User: The target is a DUF370 domain-containing protein from Bacillota: MFIHLSNNESVSEKNIVGIFNLETASMQSDTREFLKQKQKELRTVSLGDDIPEAFVLCDDEYAETVYFTCISAKALAKRGQKAL

The starting binder is a nanobody (VHH), numbered sequentially: QVQLVESGGGVVQTGDSLMLSCTVSGHTSGIGGAGWFRQTPRKQREFVAAIRLSDGSAIYGNSVKGRFTVSRDNAKNMVYLRMNSLKPEDTAVYFCAVSDTSNIGPNFYYLADYWGQGTQVTVSS

Predicted complex (target, then binder):
Amino acid sequence: MFIHLSNNESVSEKNIVGIFNLETASMQSDTREFLKQKQKELRTVSLGDDIPEAFVLCDDEYAETVYFTCISAKALAKRGQKAL
Amino acid sequence: QVQLVESGGGVVQTGDSLMLSCTVSGHTSGIGGAGWFRQTPRKQREFVAAIRLSDGSAIYGNSVKGRFTVSRDNAKNMVYLRMNSLKPEDTAVYFCAVSDTSNIGPNFYYLADYWGQGTQVTVSS
């Protein structure tokens, strides 16, 4: 089952490790350093043109990828529930 | 430590141009990217622009594309925002921010290491 992170981007629900609110999660320095490291590794995807609301951590067979989305963490979590 | 001071804000009329400056001082050798963000009177935060300091490449928010230009002068440790064709909707406090990452984009908001205190821009109709 796939969850839409934007109009043109979907991820398999099975690959989702977590869905995080950026404002609250980024208050932790460990989280900011993690996100900077993923950007340095070219393992981030920005979905949208404005300040994102959430990031989705995915772990597929080959690598971790972080998706920045303007869809809230709460709305994304509801999409996962509906896909069940 | 790094300090940022924005300047150039003020009250202007619809259609005017304005240039904001961000002076970056202190230990600046590790800074890779800079950005401009704004907070409107309704307290909504928006991405305006970001620039990679090494090569000057830039990304813009949709509401400002074609009207605003971000630039930098690395010799002077300055980052600029040229704002043309100003509208009342551009009324906001404008903040500059910097980070050690060279990967720029709207998520820079959460990755910035240092922020300025902001400068007010007010556009009258």

Where do they meet?

Advisor: The site spans the target's helical L22, E23, S26, L35, K36 and Q39, strand residue F68, and a loop running from D49 to P52. The binder's CDR3, which includes positions 99 to 113, makes most contacts, while its framework F37, F47 and N62 meet that loop. Every structure and binding effect here comes from computation, not experiment.

User: I'll edit the binder each round and compare it with the reference, the best design so far. I need something at least as good. Does N107→T with Y110→D clear that bar?

Advisor: Yes, it is predicted to roughly match the reference, which stays. T107 keeps the packing on target P52 and F68. D110 gives up the tyrosine's contacts with target E23, I51 and P52 but hydrogen-bonds to S26, which may compensate.

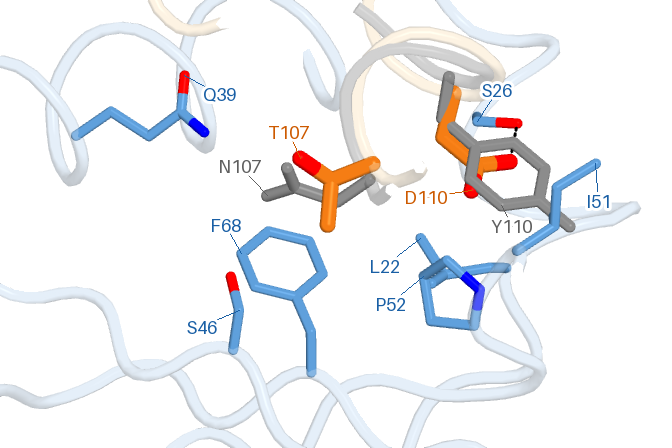
Y110→D and N107→T near target L22, S26, P52 and F68, with old side chains gray, new ones orange and target residues blue. These views use one predicted model apiece and draw its polar contacts as dashes; the description keeps to bonds found in a majority of the models.

User: Does Y109→L with Y110→R reduce binding?

Advisor: Yes, predicted binding drops sharply. The tyrosines cover target I51, and Y110 also reaches L22 and P52. Arginine may suit that greasy patch poorly, but the variant has no reliable placement to check.

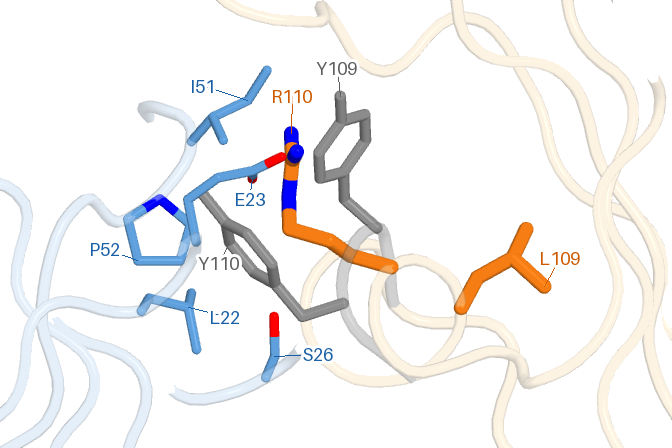
Y110→R and Y109→L near target L22, I51 and P52.

User: Would N107→Y with Y109→W mature affinity?

Advisor: No, it erodes predicted affinity. Y107 still touches target P52 and F68 and adds a hydrogen bond to T44, while W109 stays on I51. These contacts don't explain the loss.

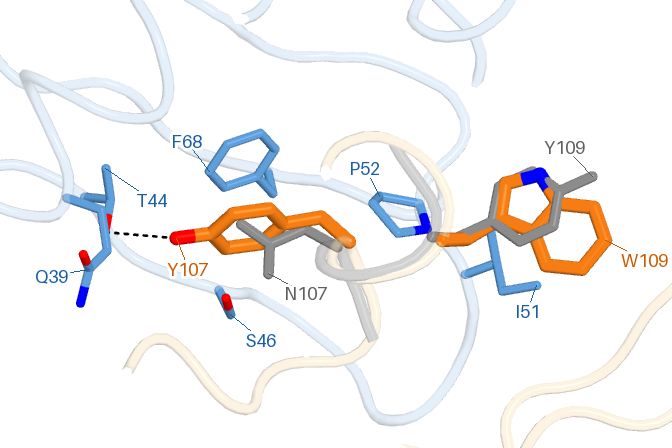
N107→Y and Y109→W near target T44, I51, P52 and F68.

User: Does P106→W with N107→W at least equal the reference?

Advisor: No, it is predicted to fall short. The tryptophans add contacts, W106 with target I51 and P52, and W107 with Q39. However, binder F37 leaves target I51 and binder F47 loses its hold on D50, suggesting that the bulk displaces the framework.

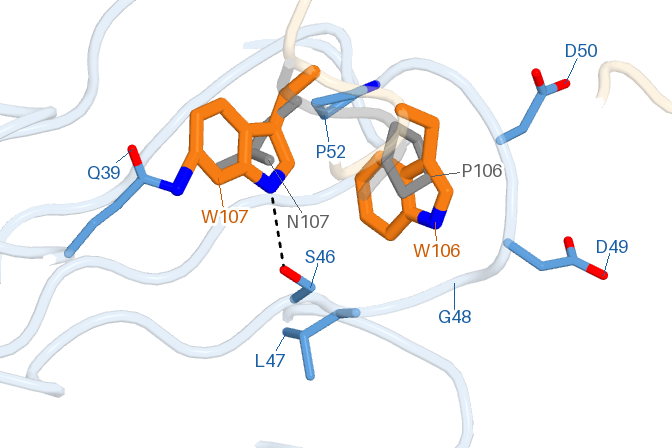
P106→W and N107→W near target Q39, D49, D50 and P52.

User: Does Y109→G with L111→F weaken binding?

Advisor: Yes, modelled binding is weaker. Glycine has no side chain to cover target I51, and binder F47 shifts from D50 onto it. F111 keeps target L35 and K36 and adds Q39. Either edit could be responsible.

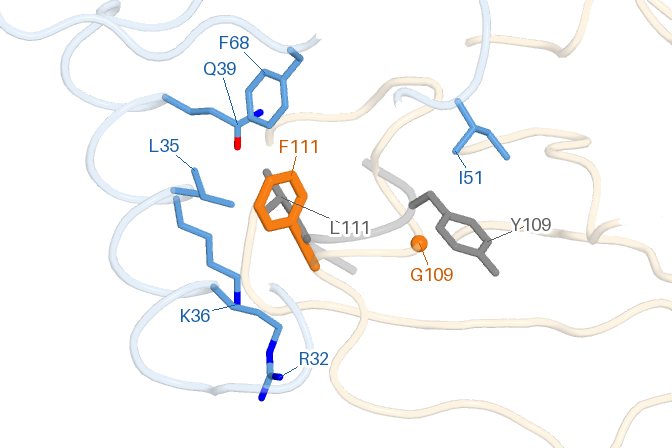
L111→F and Y109→G near target L35, K36, Q39 and I51.

User: Is S99→G with N103→F an affinity-maturing change?

Advisor: Yes, predicted affinity improves, and this becomes the reference. S99 only grazes target K36, so glycine sacrifices little. F103 rests on target Q39 without the asparagine's hydrogen bonds, and binder L111 gains target R32. Better packing may outweigh those bonds, though neither edit is tested alone.

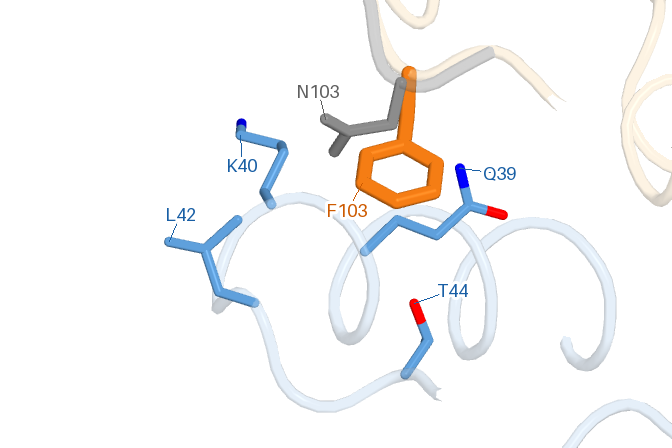
N103→F near target Q39, K40 and L42.

User: Does F103→L with Y110→L hold up against this reference?

Advisor: No, it is predicted to fall far short. Leucine replaces the ring on target Q39 and the one spanning L22, I51 and P52. It is still hydrophobic but may cover too little; no dependable complex emerges to confirm that.

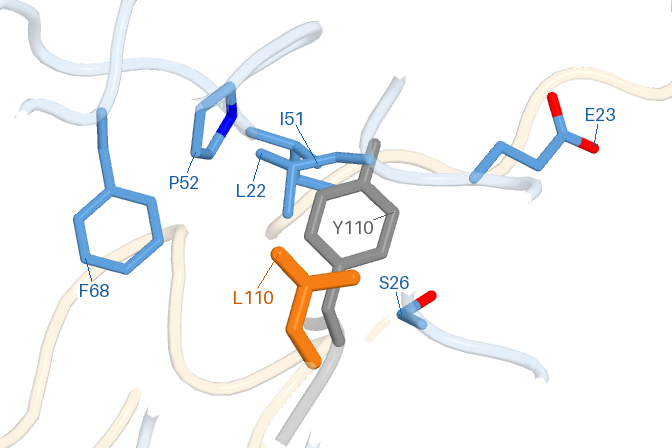
Y110→L near target L22, I51 and P52.

User: Does Y109→A with Y110→F cost binding?

Advisor: Yes, heavily, in the prediction. F110 keeps the tyrosine's packing but, lacking a hydroxyl, loses the hydrogen bond to target P52's backbone. A109 still touches target I51 with far less surface. Both losses plausibly matter.

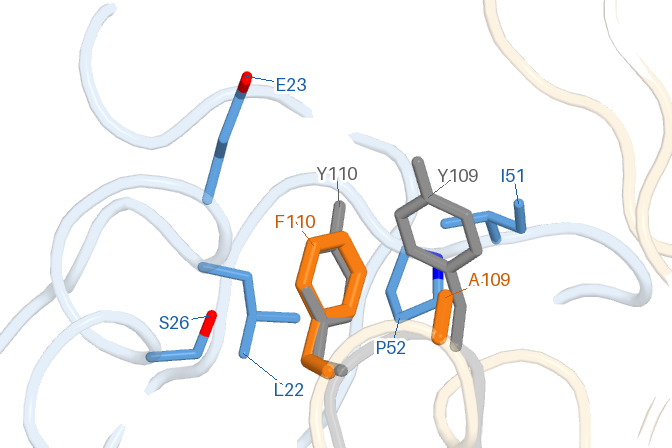
Y110→F and Y109→A near target L22, I51 and P52.

User: Would D100→E with Y110→V improve affinity?

Advisor: No, computed affinity falls steeply. E100 preserves the salt bridge to target K36, but V110 retains only L22 of the tyrosine's partners. The binder's new backbone hydrogen bonds and D113 salt bridge to target R32 apparently cannot make up the difference.

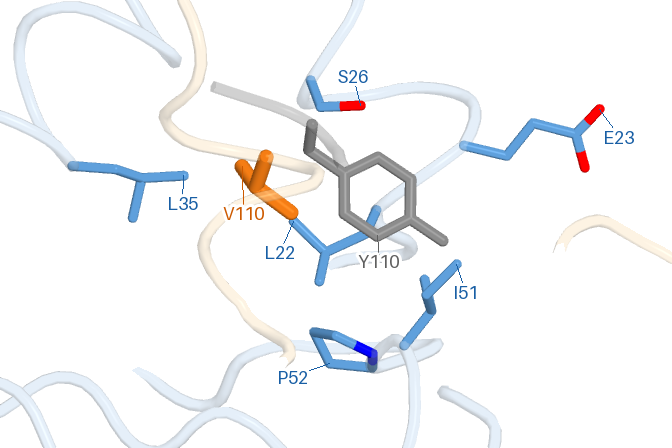
Y110→V near target L22, S26, I51 and P52.

User: Is P106→V with Y109→R at least as good as the reference?

Advisor: No, it is predicted to be far worse. The edits remove a rigid proline against target D49 and D50 and put a charge where tyrosine covers hydrophobic I51. Either could hurt, but the placement is too uncertain to tell.

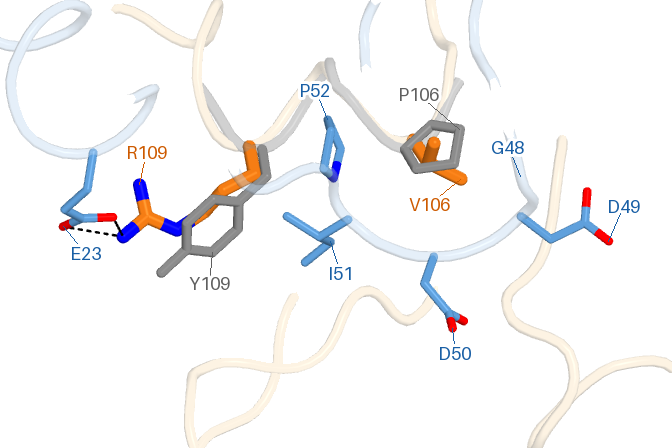
P106→V and Y109→R near target D49, D50 and I51.

User: Does D100→Y with Y110→F reduce binding?

Advisor: Yes, the expected reduction is large, with no trustworthy bound arrangement. Tyrosine cannot replace D100's salt bridge to target K36, and phenylalanine lacks Y110's hydroxyl for the backbone of target P52. Losing both polar anchors is a plausible cause.

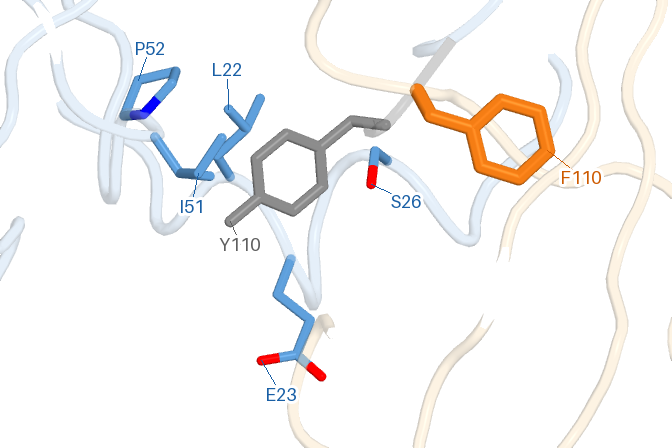
Y110→F near target L22, S26, I51 and P52.

User: Would P106→V with L111→F count as affinity maturation?

Advisor: No, predicted affinity erodes badly. V106 keeps target D49 and D50, while F111 trades R32 for Q39 and F68. Binder F47 stops packing on target D50, and binder N107 loses a hydrogen bond it makes to Q39 in this reference. The larger ring or the missing proline may shift CDR3.

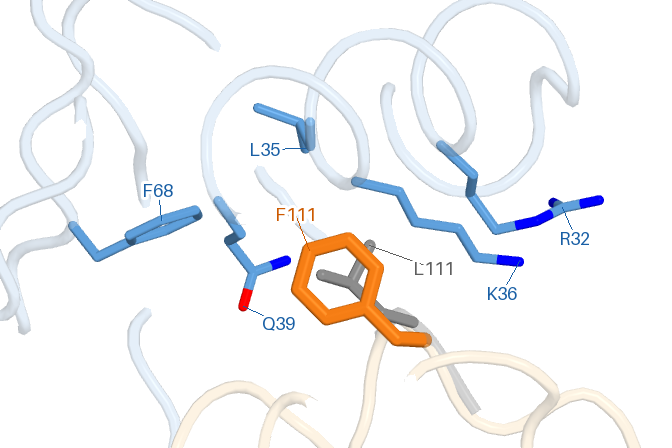
L111→F near target R32, L35, K36, Q39 and F68.

User: Does T101→Q with Y109→M meet the reference's standard?

Advisor: No, it misses by a wide predicted margin. T101 only brushes target Q39, and Q101 finds no lasting partner. M109 stays on target I51, yet binder F47 loses D50 and N107 loses its bond to Q39. The tyrosine may help brace neighbouring contacts.

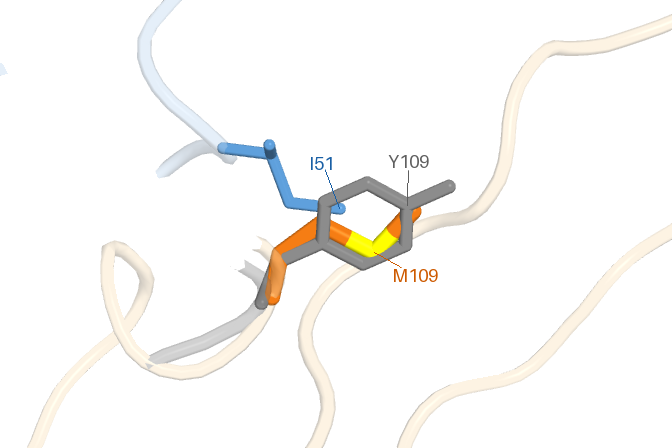
Y109→M beside target I51.

User: Does P106→V with N107→Q lower binding?

Advisor: Yes, predicted binding declines. V106 adds target P52, while Q107 leaves it, keeps Q39 and F68, and gains a hydrogen bond to target S46. The contacts offer no clear cause, though losing proline may loosen CDR3.

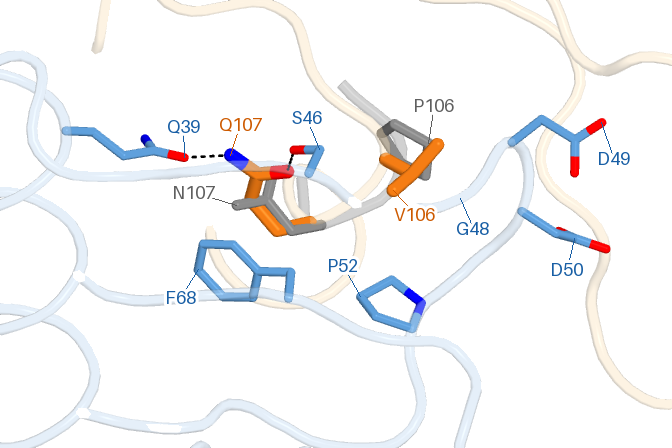
P106→V and N107→Q near target Q39, S46, D50, P52 and F68.

User: Does N107→P with F108→L mature affinity?

Advisor: Yes, modelled affinity rises, and this pair joins the reference. P107 gives up the hydrogen bond to target Q39 and nestles against S46, P52 and F68, a largely nonpolar spot that may suit its compact ring. Neither residue at 108 touches the target consistently, though an indirect contribution is possible.

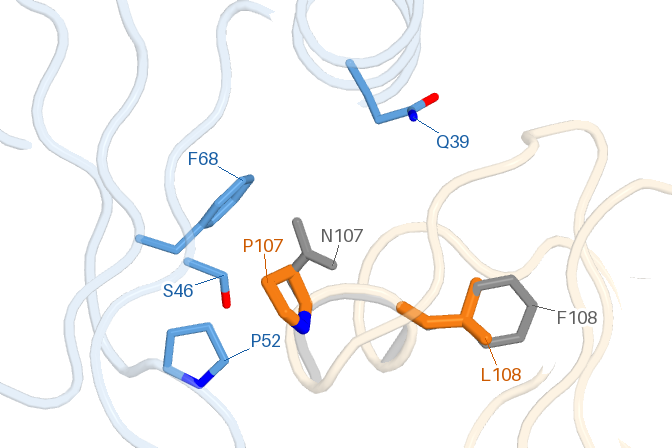
N107→P and F108→L near target Q39, S46, P52 and F68.

User: Does P107→Q with Y110→V clear the new bar?

Advisor: No, the prediction puts it below the reference. Q107 hydrogen-bonds to target S46 and keeps F68 but leaves P52. V110 again holds L22 and loses S26, I51 and P52, as the binder gains bonds to target R32. Uncovering P52 may be the cost.

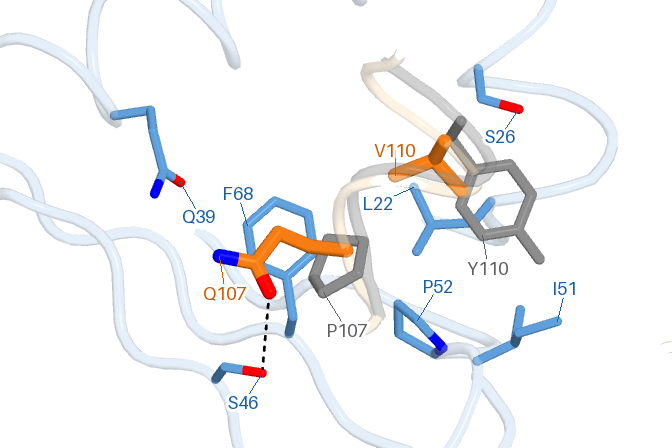
Y110→V and P107→Q near target L22, S46, I51, P52 and F68.

User: Does F103→Q with P107→V reduce binding?

Advisor: No, it increases predicted binding and becomes the reference. F103, by now touching target Q39 and F68, gives way to a glutamine lying along Q39 and L42. V107 drops target S46 but keeps P52 and F68, consistent with a compact nonpolar group suiting that spot. The credit cannot be divided.

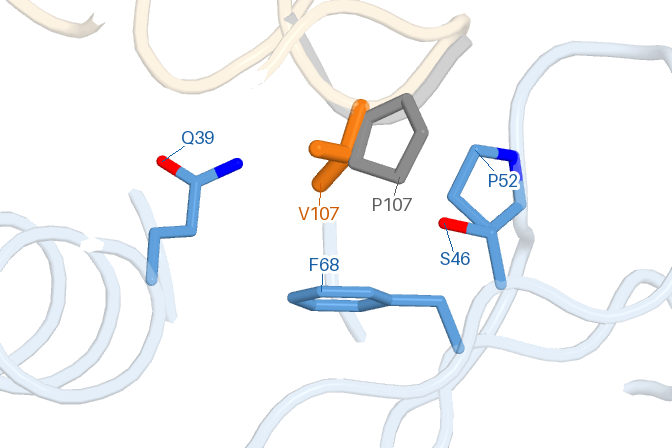
P107→V near target Q39, S46, P52 and F68.

User: Would P106→F with L111→M raise affinity?

Advisor: No, expected affinity drops greatly. The proline sits against target D50 and the leucine against R32, L35 and K36. A bulky ring and a more flexible chain may fit less well, but there is no credible complex to inspect.

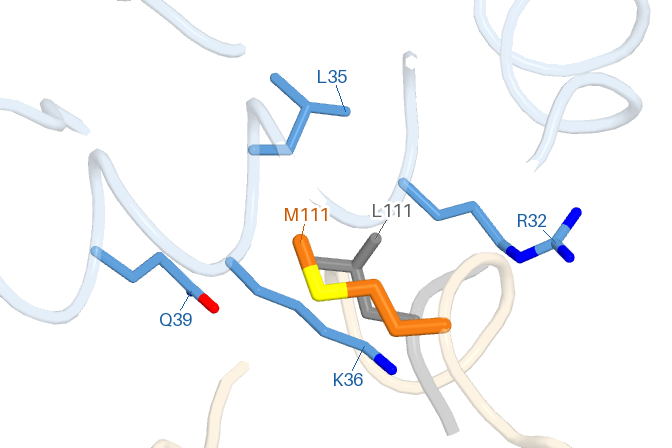
L111→M near target R32, L35 and K36.

User: Which design comes out best, and what does this target want?

Advisor: The best carries S99→G, N103→Q, N107→V and F108→L: QVQLVESGGGVVQTGDSLMLSCTVSGHTSGIGGAGWFRQTPRKQREFVAAIRLSDGSAIYGNSVKGRFTVSRDNAKNMVYLRMNSLKPEDTAVYFCAVGDTSQIGPVLYYLADYWGQGTQVTVSS

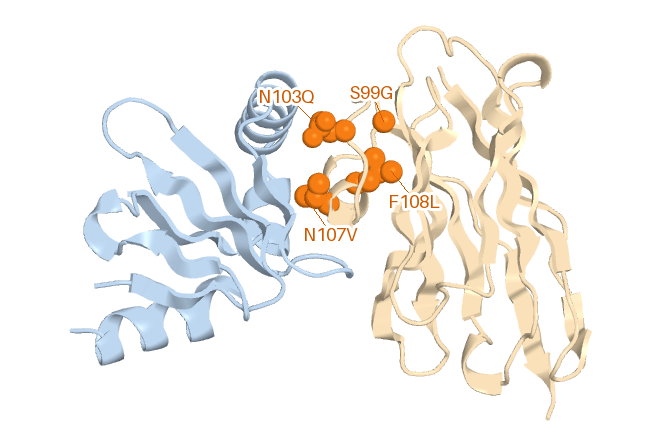
The final complex, target pale blue and binder pale orange, with side chains that differ from the start as orange spheres.

Its predicted binding is far better than the start's, and its interface is modelled confidently. Because the edits come in pairs, individual preferences remain inferences.

The predictions favor keeping binder Y109 on target I51, and Y110 across L22, I51 and P52 with its hydrogen bond to the P52 backbone. Only the variant with aspartate at 110 holds level after replacing either tyrosine. They also favor binder P106 against target D50, L111 against R32, L35 and K36, and acidic D100 and D113 paired with K36. In the framework, F37, F47 and N62 hold the target's D49 to I51 stretch, and R45 forms a salt bridge with target E23.

The room for change appears to lie at binder 107, where compact proline or valine covers target P52 and F68, and at 103, where phenylalanine or glutamine packs along target Q39. The predictions discourage large aromatics at 106, 107 and 111, glutamine at 107, and changes that pull binder F47 off target D50, even when they add contacts elsewhere.